# Designing a nanobody against Thermococcus phosphoenolpyruvate–glycerone phosphotransferase

Target: MKLWEGTDMLSILILSHSPDVAKGVKDICLQMAPENVIIEAIGGTKEGKLGIDAERVVLTLKELIKKSDGVIILGDIGSTILAAKNAIQMCDNPKKVRLVDSPLVEGSIVAAVEAYLGSSLEEVAKKAEEVKFASKL

Starting nanobody (both chains numbered sequentially): QVQLVESGGGLVQAGGSLRLSCVVSGSDFTIILPGWYRQAPGKQRELVAAIGFTGSTRYVDSVKGRFTISKDNAKKTVYLQMNSLKPEDTADYFCNLRLTDYGVREVWGQGTQVTVSS

Predicted complex (target, then binder):
Amino acid sequence: MKLWEGTDMLSILILSHSPDVAKGVKDICLQMAPENVIIEAIGGTKEGKLGIDAERVVLTLKELIKKSDGVIILGDIGSTILAAKNAIQMCDNPKKVRLVDSPLVEGSIVAAVEAYLGSSLEEVAKKAEEVKFASKL
Amino acid sequence: QVQLVESGGGLVQAGGSLRLSCVVSGSDFTIILPGWYRQAPGKQRELVAAIGFTGSTRYVDSVKGRFTISKDNAKKTVYLQMNSLKPEDTADYFCNLRLTDYGVREVWGQGTQVTVSS
């Protein structure tokens, strides 16, 4: 019998007001989870200033939904969260998407590692959200 | 400088058990992603098991139900419990750490040989 192909491939979508922050978080995640997960980062306006390109968020989310079994979204503050919520409303299969309430850097790292290890969409989202309760001191 | 010291390999009869240990020094154990890999003669190195920050694990299909990866944060040690060993498990076993310190992304141990006789 044929085994499942691609059934545990998840995507992580990293959103920040800063293009450099988004890229930096992605770079850390790829070092920890270099395969078996798709990681994309969006930051800054179309002009490259602080903010978010909401249209790019929508288009990227739609693409990731097609490429994977589910999408985890993390954002830093304010308009990145709003852009994520808007993109989820505009996609065809919002059940495949989880917007995670977690610190951007630490939450993204945990999400990427859990996805690399083959955890389900729900388990990845749960573990990433639990980061907000972890002390670093 | 991150260092790995592996132990626990050896010769064992089919159906037997071994426990591999990998002691880690020189890094914050909580920020690393440990794993065990193996390489049989003439074969490519393959992932056997990995364990994440939250305790979630991944195994290659051929060892599921027989091998268990675990870690002890206090002892900074990663374990691989190998039960129901088969001749095809014969290989050099390597501890691997994935980490983000100072541009170093992977550290490998020197390996420990496991030989399973029929």

All structures and binding effects here are computed, not measured.

## Variant 1

Verdict on G55D with S56G?

Prediction: Highly detrimental. In CDR2, the binder's Ser56 hydrogen-bonds to target Glu114. Glycine lacks that hydroxyl, and Asp55 may be repelled by the glutamate. No reliable pose emerges, so the starting nanobody remains the best design so far and the basis for further mutations.

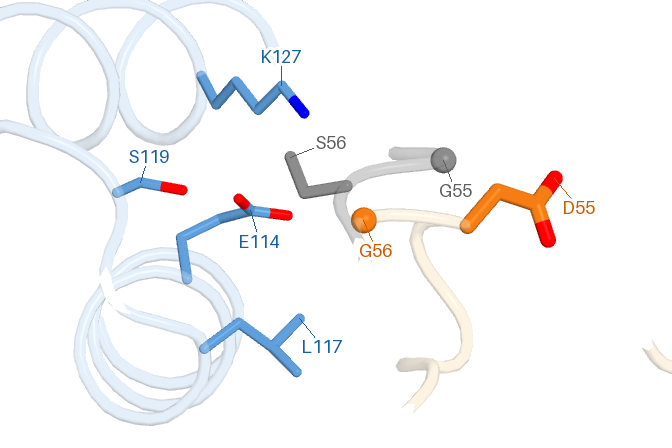
G55D and S56G near target Glu114 and Lys127, with old side chains gray, new ones orange and target residues blue. Dashes in these pictures mark polar contacts in a single prediction; a bond that most other predictions lack is treated as absent in the text.

## Variant 2

What's the likely effect of F53I with S56N?

Prediction: Likely a large loss in binding. The binder's CDR2 Phe53 rests on the target's helical Met32, Ile109 and Val113. Isoleucine may fit there poorly, or Asn56 may miss serine's hydrogen bond. The pose is uncertain, and both are dropped.

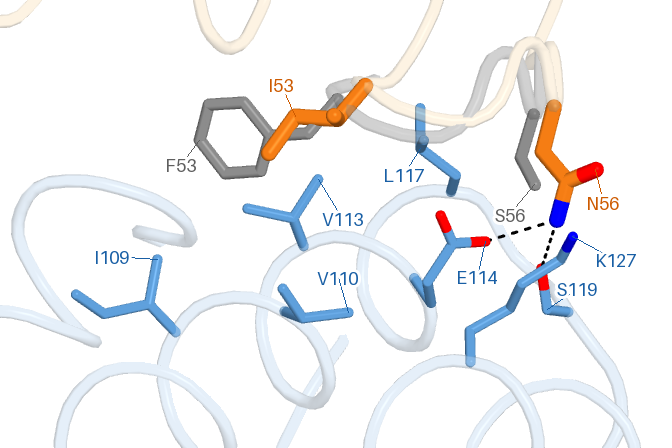
F53I and S56N near target Ile109, Val113 and Glu114.

## Variant 3

What would you expect from L33I with R98K?

Prediction: Expect much weaker binding. The binder's Leu33 (CDR1) lies against target Val113 and Tyr116, and its Arg98 (CDR3) against target Met32 and Pro34. Both swaps preserve chemistry, so shape may matter. No dependable pose results, and neither stays.

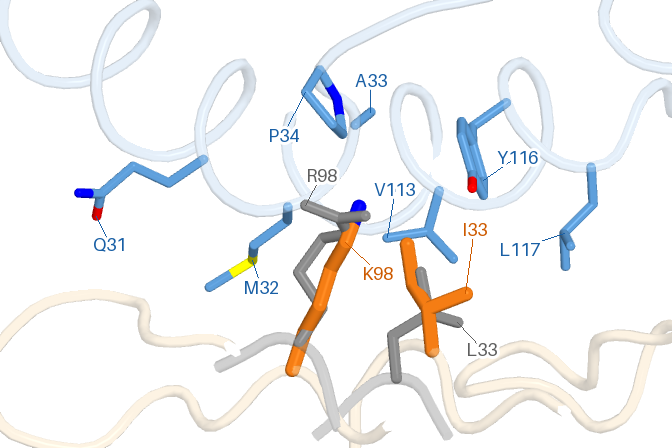
L33I and R98K near target Met32, Pro34, Val113 and Tyr116.

## Variant 4

Are I51P and T57P bad news for binding?

Prediction: Yes, very bad news. Both CDR2 residues only graze target Leu117, but proline restricts the backbone and may distort the loop. The model cannot place this variant reliably, and it is discarded.

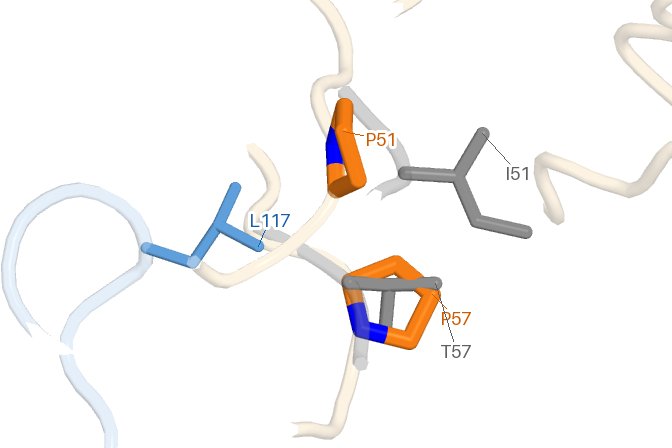
I51P and T57P near target Leu117, overlaid on the earlier pose.

## Variant 5

Verdict on T54I, R58K and R105I?

Prediction: Highly detrimental. The binder's Thr54 hydrogen-bonds to target Glu114 and Lys127, which an isoleucine side chain cannot do. Its Arg58 bonds to the target's Tyr116 backbone, and its Arg105 touches target Gln31. With no clear pose, blame cannot be assigned, and all three are dropped.

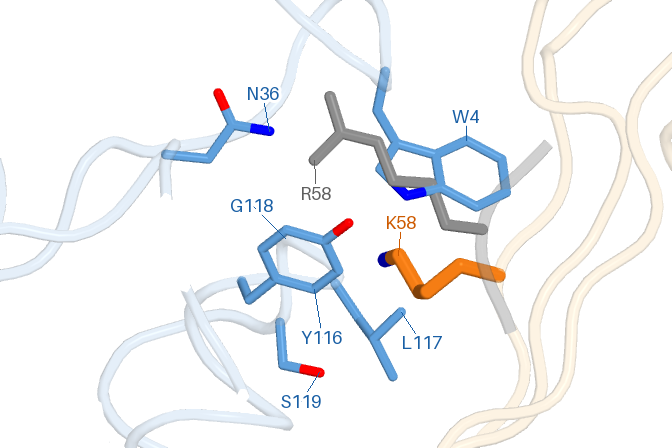
R58K near target Tyr116 and Leu117.

## Variant 6

What's the likely effect of I51V with S56V?

Prediction: Likely a large loss. The binder's Ile51 makes little contact, while Val56 has no hydroxyl to offer target Glu114, a plausible cause. The pose is unresolved, and neither is kept.

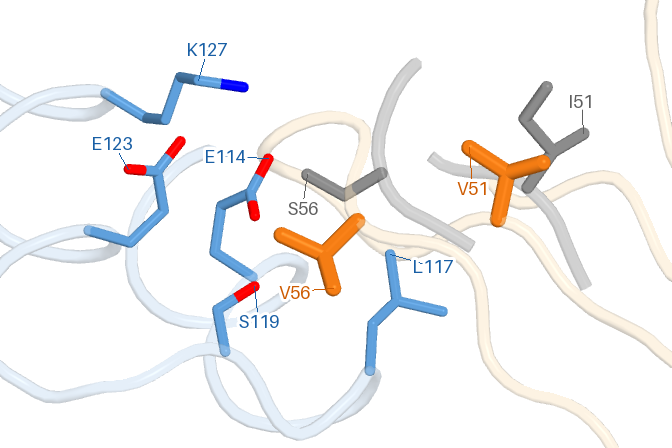
I51V and S56V near target Glu114 and Leu117, overlaid on the earlier pose.

## Variant 7

What would you expect from T54E with T100Y?

Prediction: Expect far weaker binding. Glu54 puts a negative charge where threonine bonded to target Glu114. In CDR3, tyrosine may crowd the spot Thr100 fills against target Gln31 and Met32. Placement is unreliable, and both are rejected.

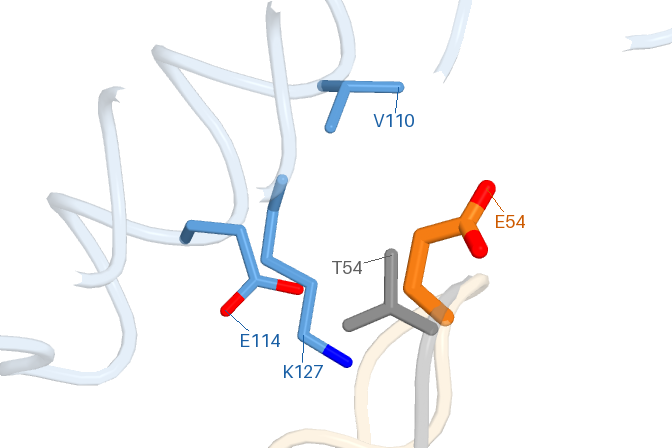
T54E near target Glu114 and Lys127.

## Variant 8

Are T54W and S56K bad news for binding?

Prediction: Yes, bad news. The binder's Trp54 lies against target Val110, Glu114 and Lys127, and its Lys56 against Leu117 and Gly118, but both positions lose their hydrogen bonds. The pose shifts, trading contacts elsewhere. Added bulk apparently does not compensate, and the variant is set aside.

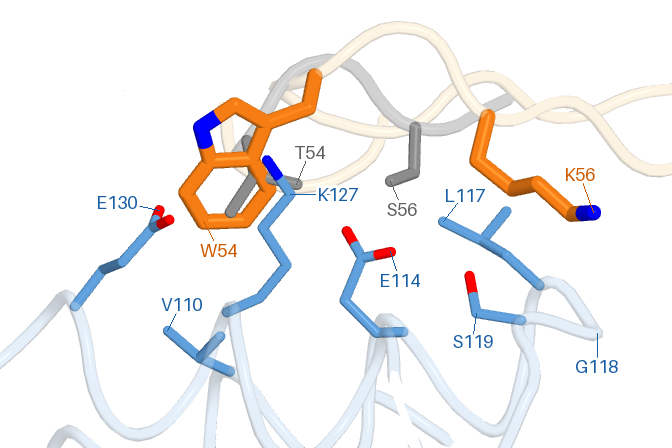
T54W and S56K near target Val110, Glu114, Leu117 and Lys127.

## Variant 9

Verdict on S56G, L99I and R105K?

Prediction: Highly detrimental. The binder again loses its Ser56 hydroxyl. The CDR3 swaps alter Leu99, whose backbone bonds to target Gln31, and Arg105, which touches the same residue. No trustworthy pose separates these effects, and none is retained.

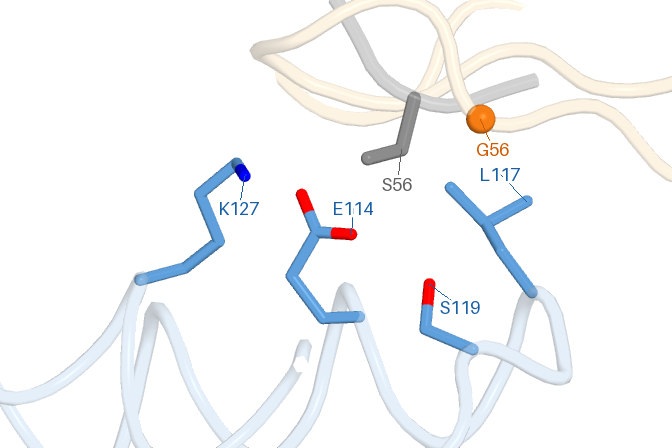
S56G near target Glu114.

## Variant 10

What's the likely effect of F53L, R58V and R98K?

Prediction: Likely a large loss. Valine cannot reproduce the bond from binder Arg58 to the target's Tyr116 backbone, and the other swaps reshape side chains touching target Met32. The pose is uncertain, and all are dropped.

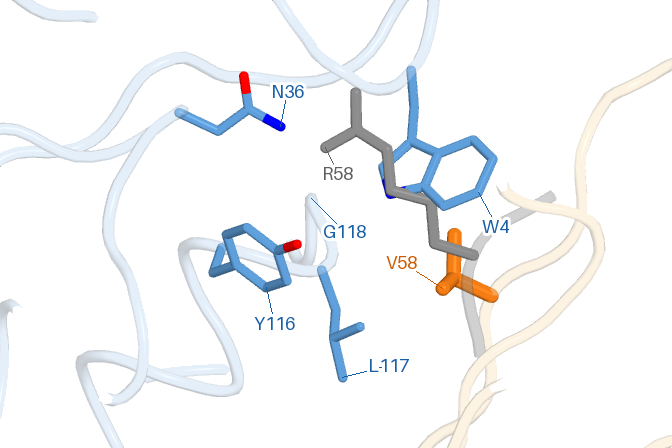
R58V near target Tyr116 and Leu117.

## Variant 11

What would you expect from A50D with R105L?

Prediction: Expect much weaker binding. The binder's Ala50 brushes target Leu117, a greasy neighbor that may disfavor aspartate. Leu105 also changes the side chain touching target Gln31. No convincing pose appears, and the starting design stands.

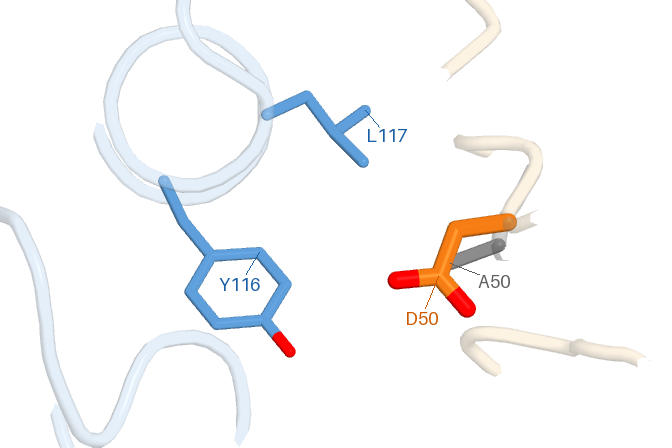
A50D near target Tyr116 and Leu117.

## Variant 12

Are R58Q and T100I bad news for binding?

Prediction: No, good news. The binder's Gln58 bonds to the backbone of target Leu117 instead of Tyr116 and reaches Trp4 in a target loop. Binder Ala50 and Val60 also meet Trp4, while Ile100 adds target Ile28 to threonine's contacts. This broader nonpolar contact may outweigh binder Asp61 approaching the like-charged target Glu5. The variant becomes the best design so far.

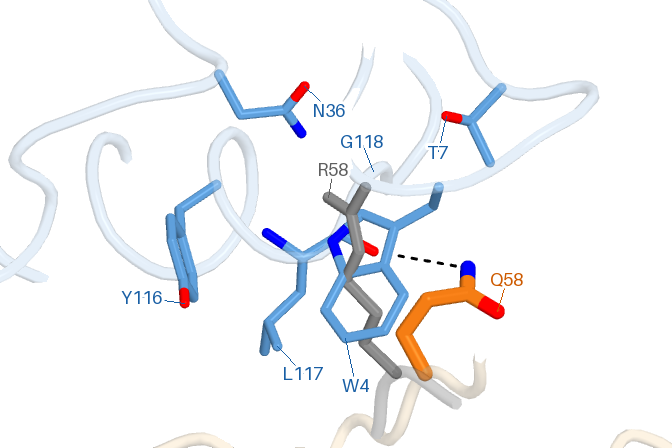
R58Q near target Trp4, Tyr116 and Leu117.

## Variant 13

Verdict on I32Y, S56T and Y59Q?

Prediction: Beneficial. The binder's Thr56 keeps the hydrogen bond to target Glu114 and adds contact with Leu117, plausibly through its methyl group. Binder position 32 has no stable contact before or after, and 59 still only skims target Trp4. No mutation is isolated, and all three carry forward.

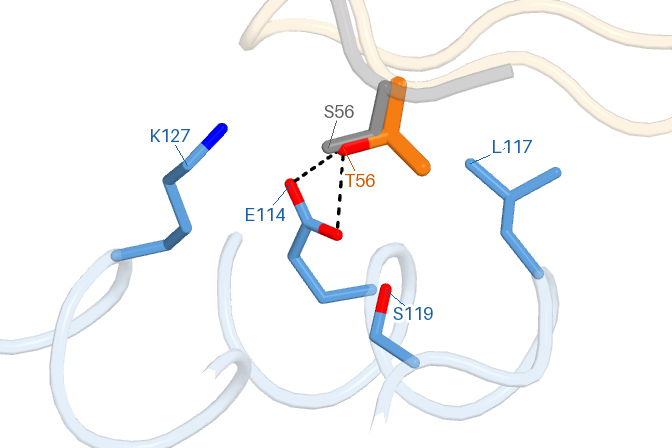
S56T near target Glu114 and Leu117.

## Variant 14

What's the likely effect of F53V with I100W?

Prediction: Likely a large loss. The binder's Val53 scarcely reaches the target patch that phenylalanine covered, and Trp100 keeps target Ile28 but trades Met32 for Gln31. Binder Leu33 moves from target Val113 to Tyr116. Thinner hydrophobic coverage may explain the loss, and Variant 13 stands.

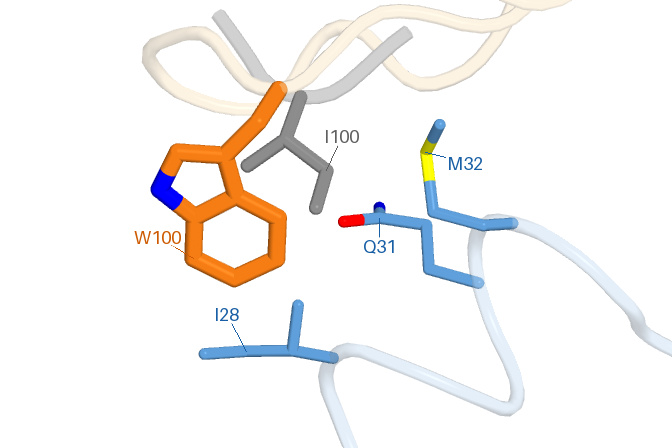
I100W near target Ile28, Gln31 and Met32.

## Variant 15

What would you expect from G52K with V104P?

Prediction: Expect far weaker binding. The binder's Gly52 sits beside target Val113 and Leu117, probably leaving little room for lysine. Proline may bend CDR3 where Val104 grazes target Gln31. The pose is unresolved, and both are discarded.

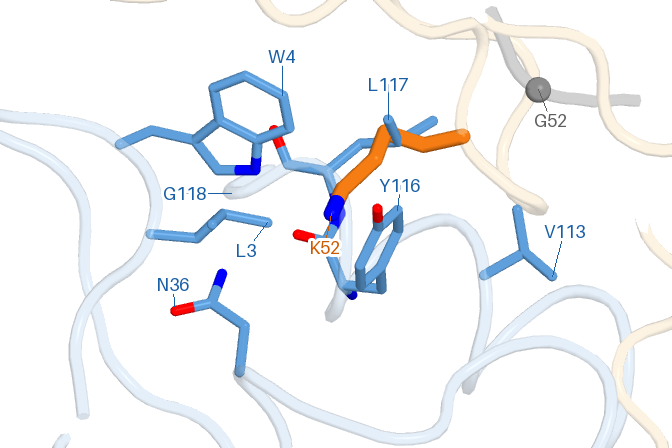
G52K near target Val113 and Leu117, overlaid on the earlier pose.

## Variant 16

Are Y32T, I51W and F53I bad news for binding?

Prediction: Yes, very bad news. The binder loses its rings at 32 and 53, which may leave target Met32 and Ile109 uncovered, and bulky Trp51 could disturb CDR2. No reliable pose emerges, and Variant 13 remains the best design so far.

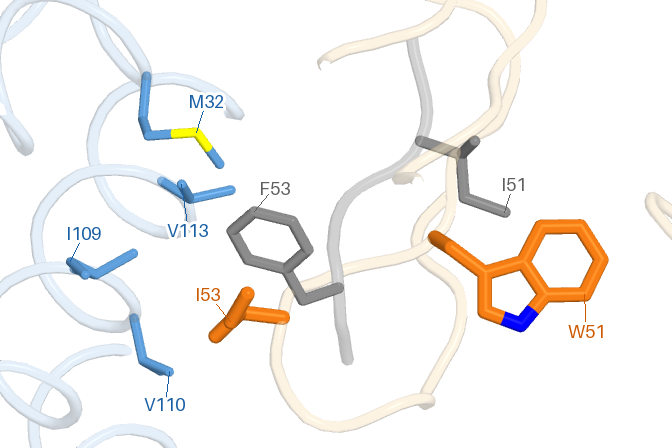
F53I and I51W near target Met32, Ile109 and Val113.

## Variant 17

Verdict on P34M with F53R?

Prediction: Beneficial. Neither of the binder's new residues touches the target steadily. Instead, binder Tyr32 takes over Phe53's contacts with target Met32 and Ile109. Binder Leu33 trades target Met32 for Tyr116, and CDR3 loses two hydrogen bonds. Removing the binder's proline may let CDR1 rearrange, but the contacts do not fully explain the gain. Both mutations are kept.

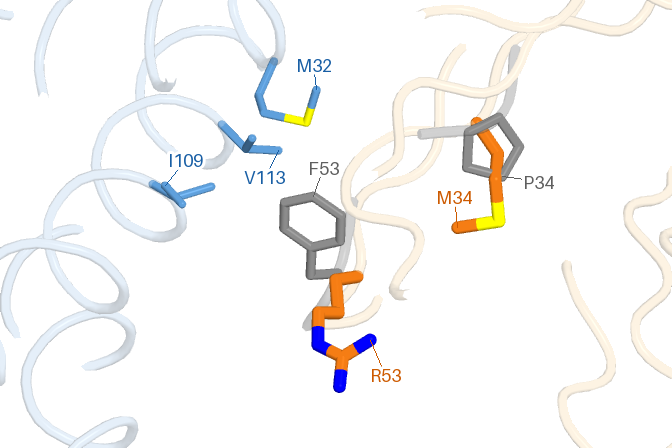
P34M and F53R near target Met32, Ile109 and Val113.

## What this target wants from a binder

Variant 17 is the best overall, with a confidently modelled interface and much better predicted binding than the start. It carries I32Y, P34M, F53R, S56T, R58Q, Y59Q and T100I.

Final nanobody: QVQLVESGGGLVQAGGSLRLSCVVSGSDFTIYLMGWYRQAPGKQRELVAAIGRTGTTQQVDSVKGRFTISKDNAKKTVYLQMNSLKPEDTADYFCNLRLIDYGVREVWGQGTQVTVSS

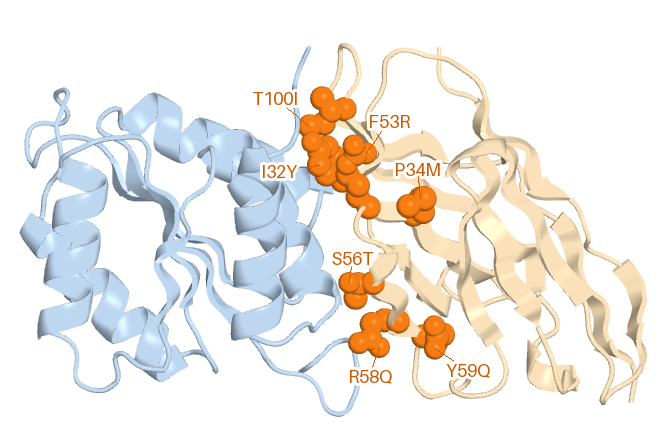
The final complex, with the target pale blue, the binder pale orange and mutated side chains as orange spheres.

The predictions favor small hydroxyl side chains at binder positions 54 and 56, where two threonines hydrogen-bond to target Glu114 and Lys127. They also favor hydrophobic cover on the target's helices: an aromatic ring on Met32 and Ile109, supplied by binder Phe53 or Tyr32, and binder Leu33 on Val113, Tyr116 and Leu117.

At binder position 58, glutamine is favored, bonding to the target's Leu117 backbone and joining binder Leu47, Ala50 and Val60 around target Trp4. In CDR3, Arg98 and Val104 contact the target around Gln31. Ile100 arrives with a predicted gain but is not among the final model's main contacts.

The predictions disfavor losing either CDR2 hydroxyl, placing acids at binder positions 50, 54 or 55, adding prolines or crowding to CDR2, and putting smaller aliphatic residues at 53. Every variant combines mutations, so these preferences are inferences.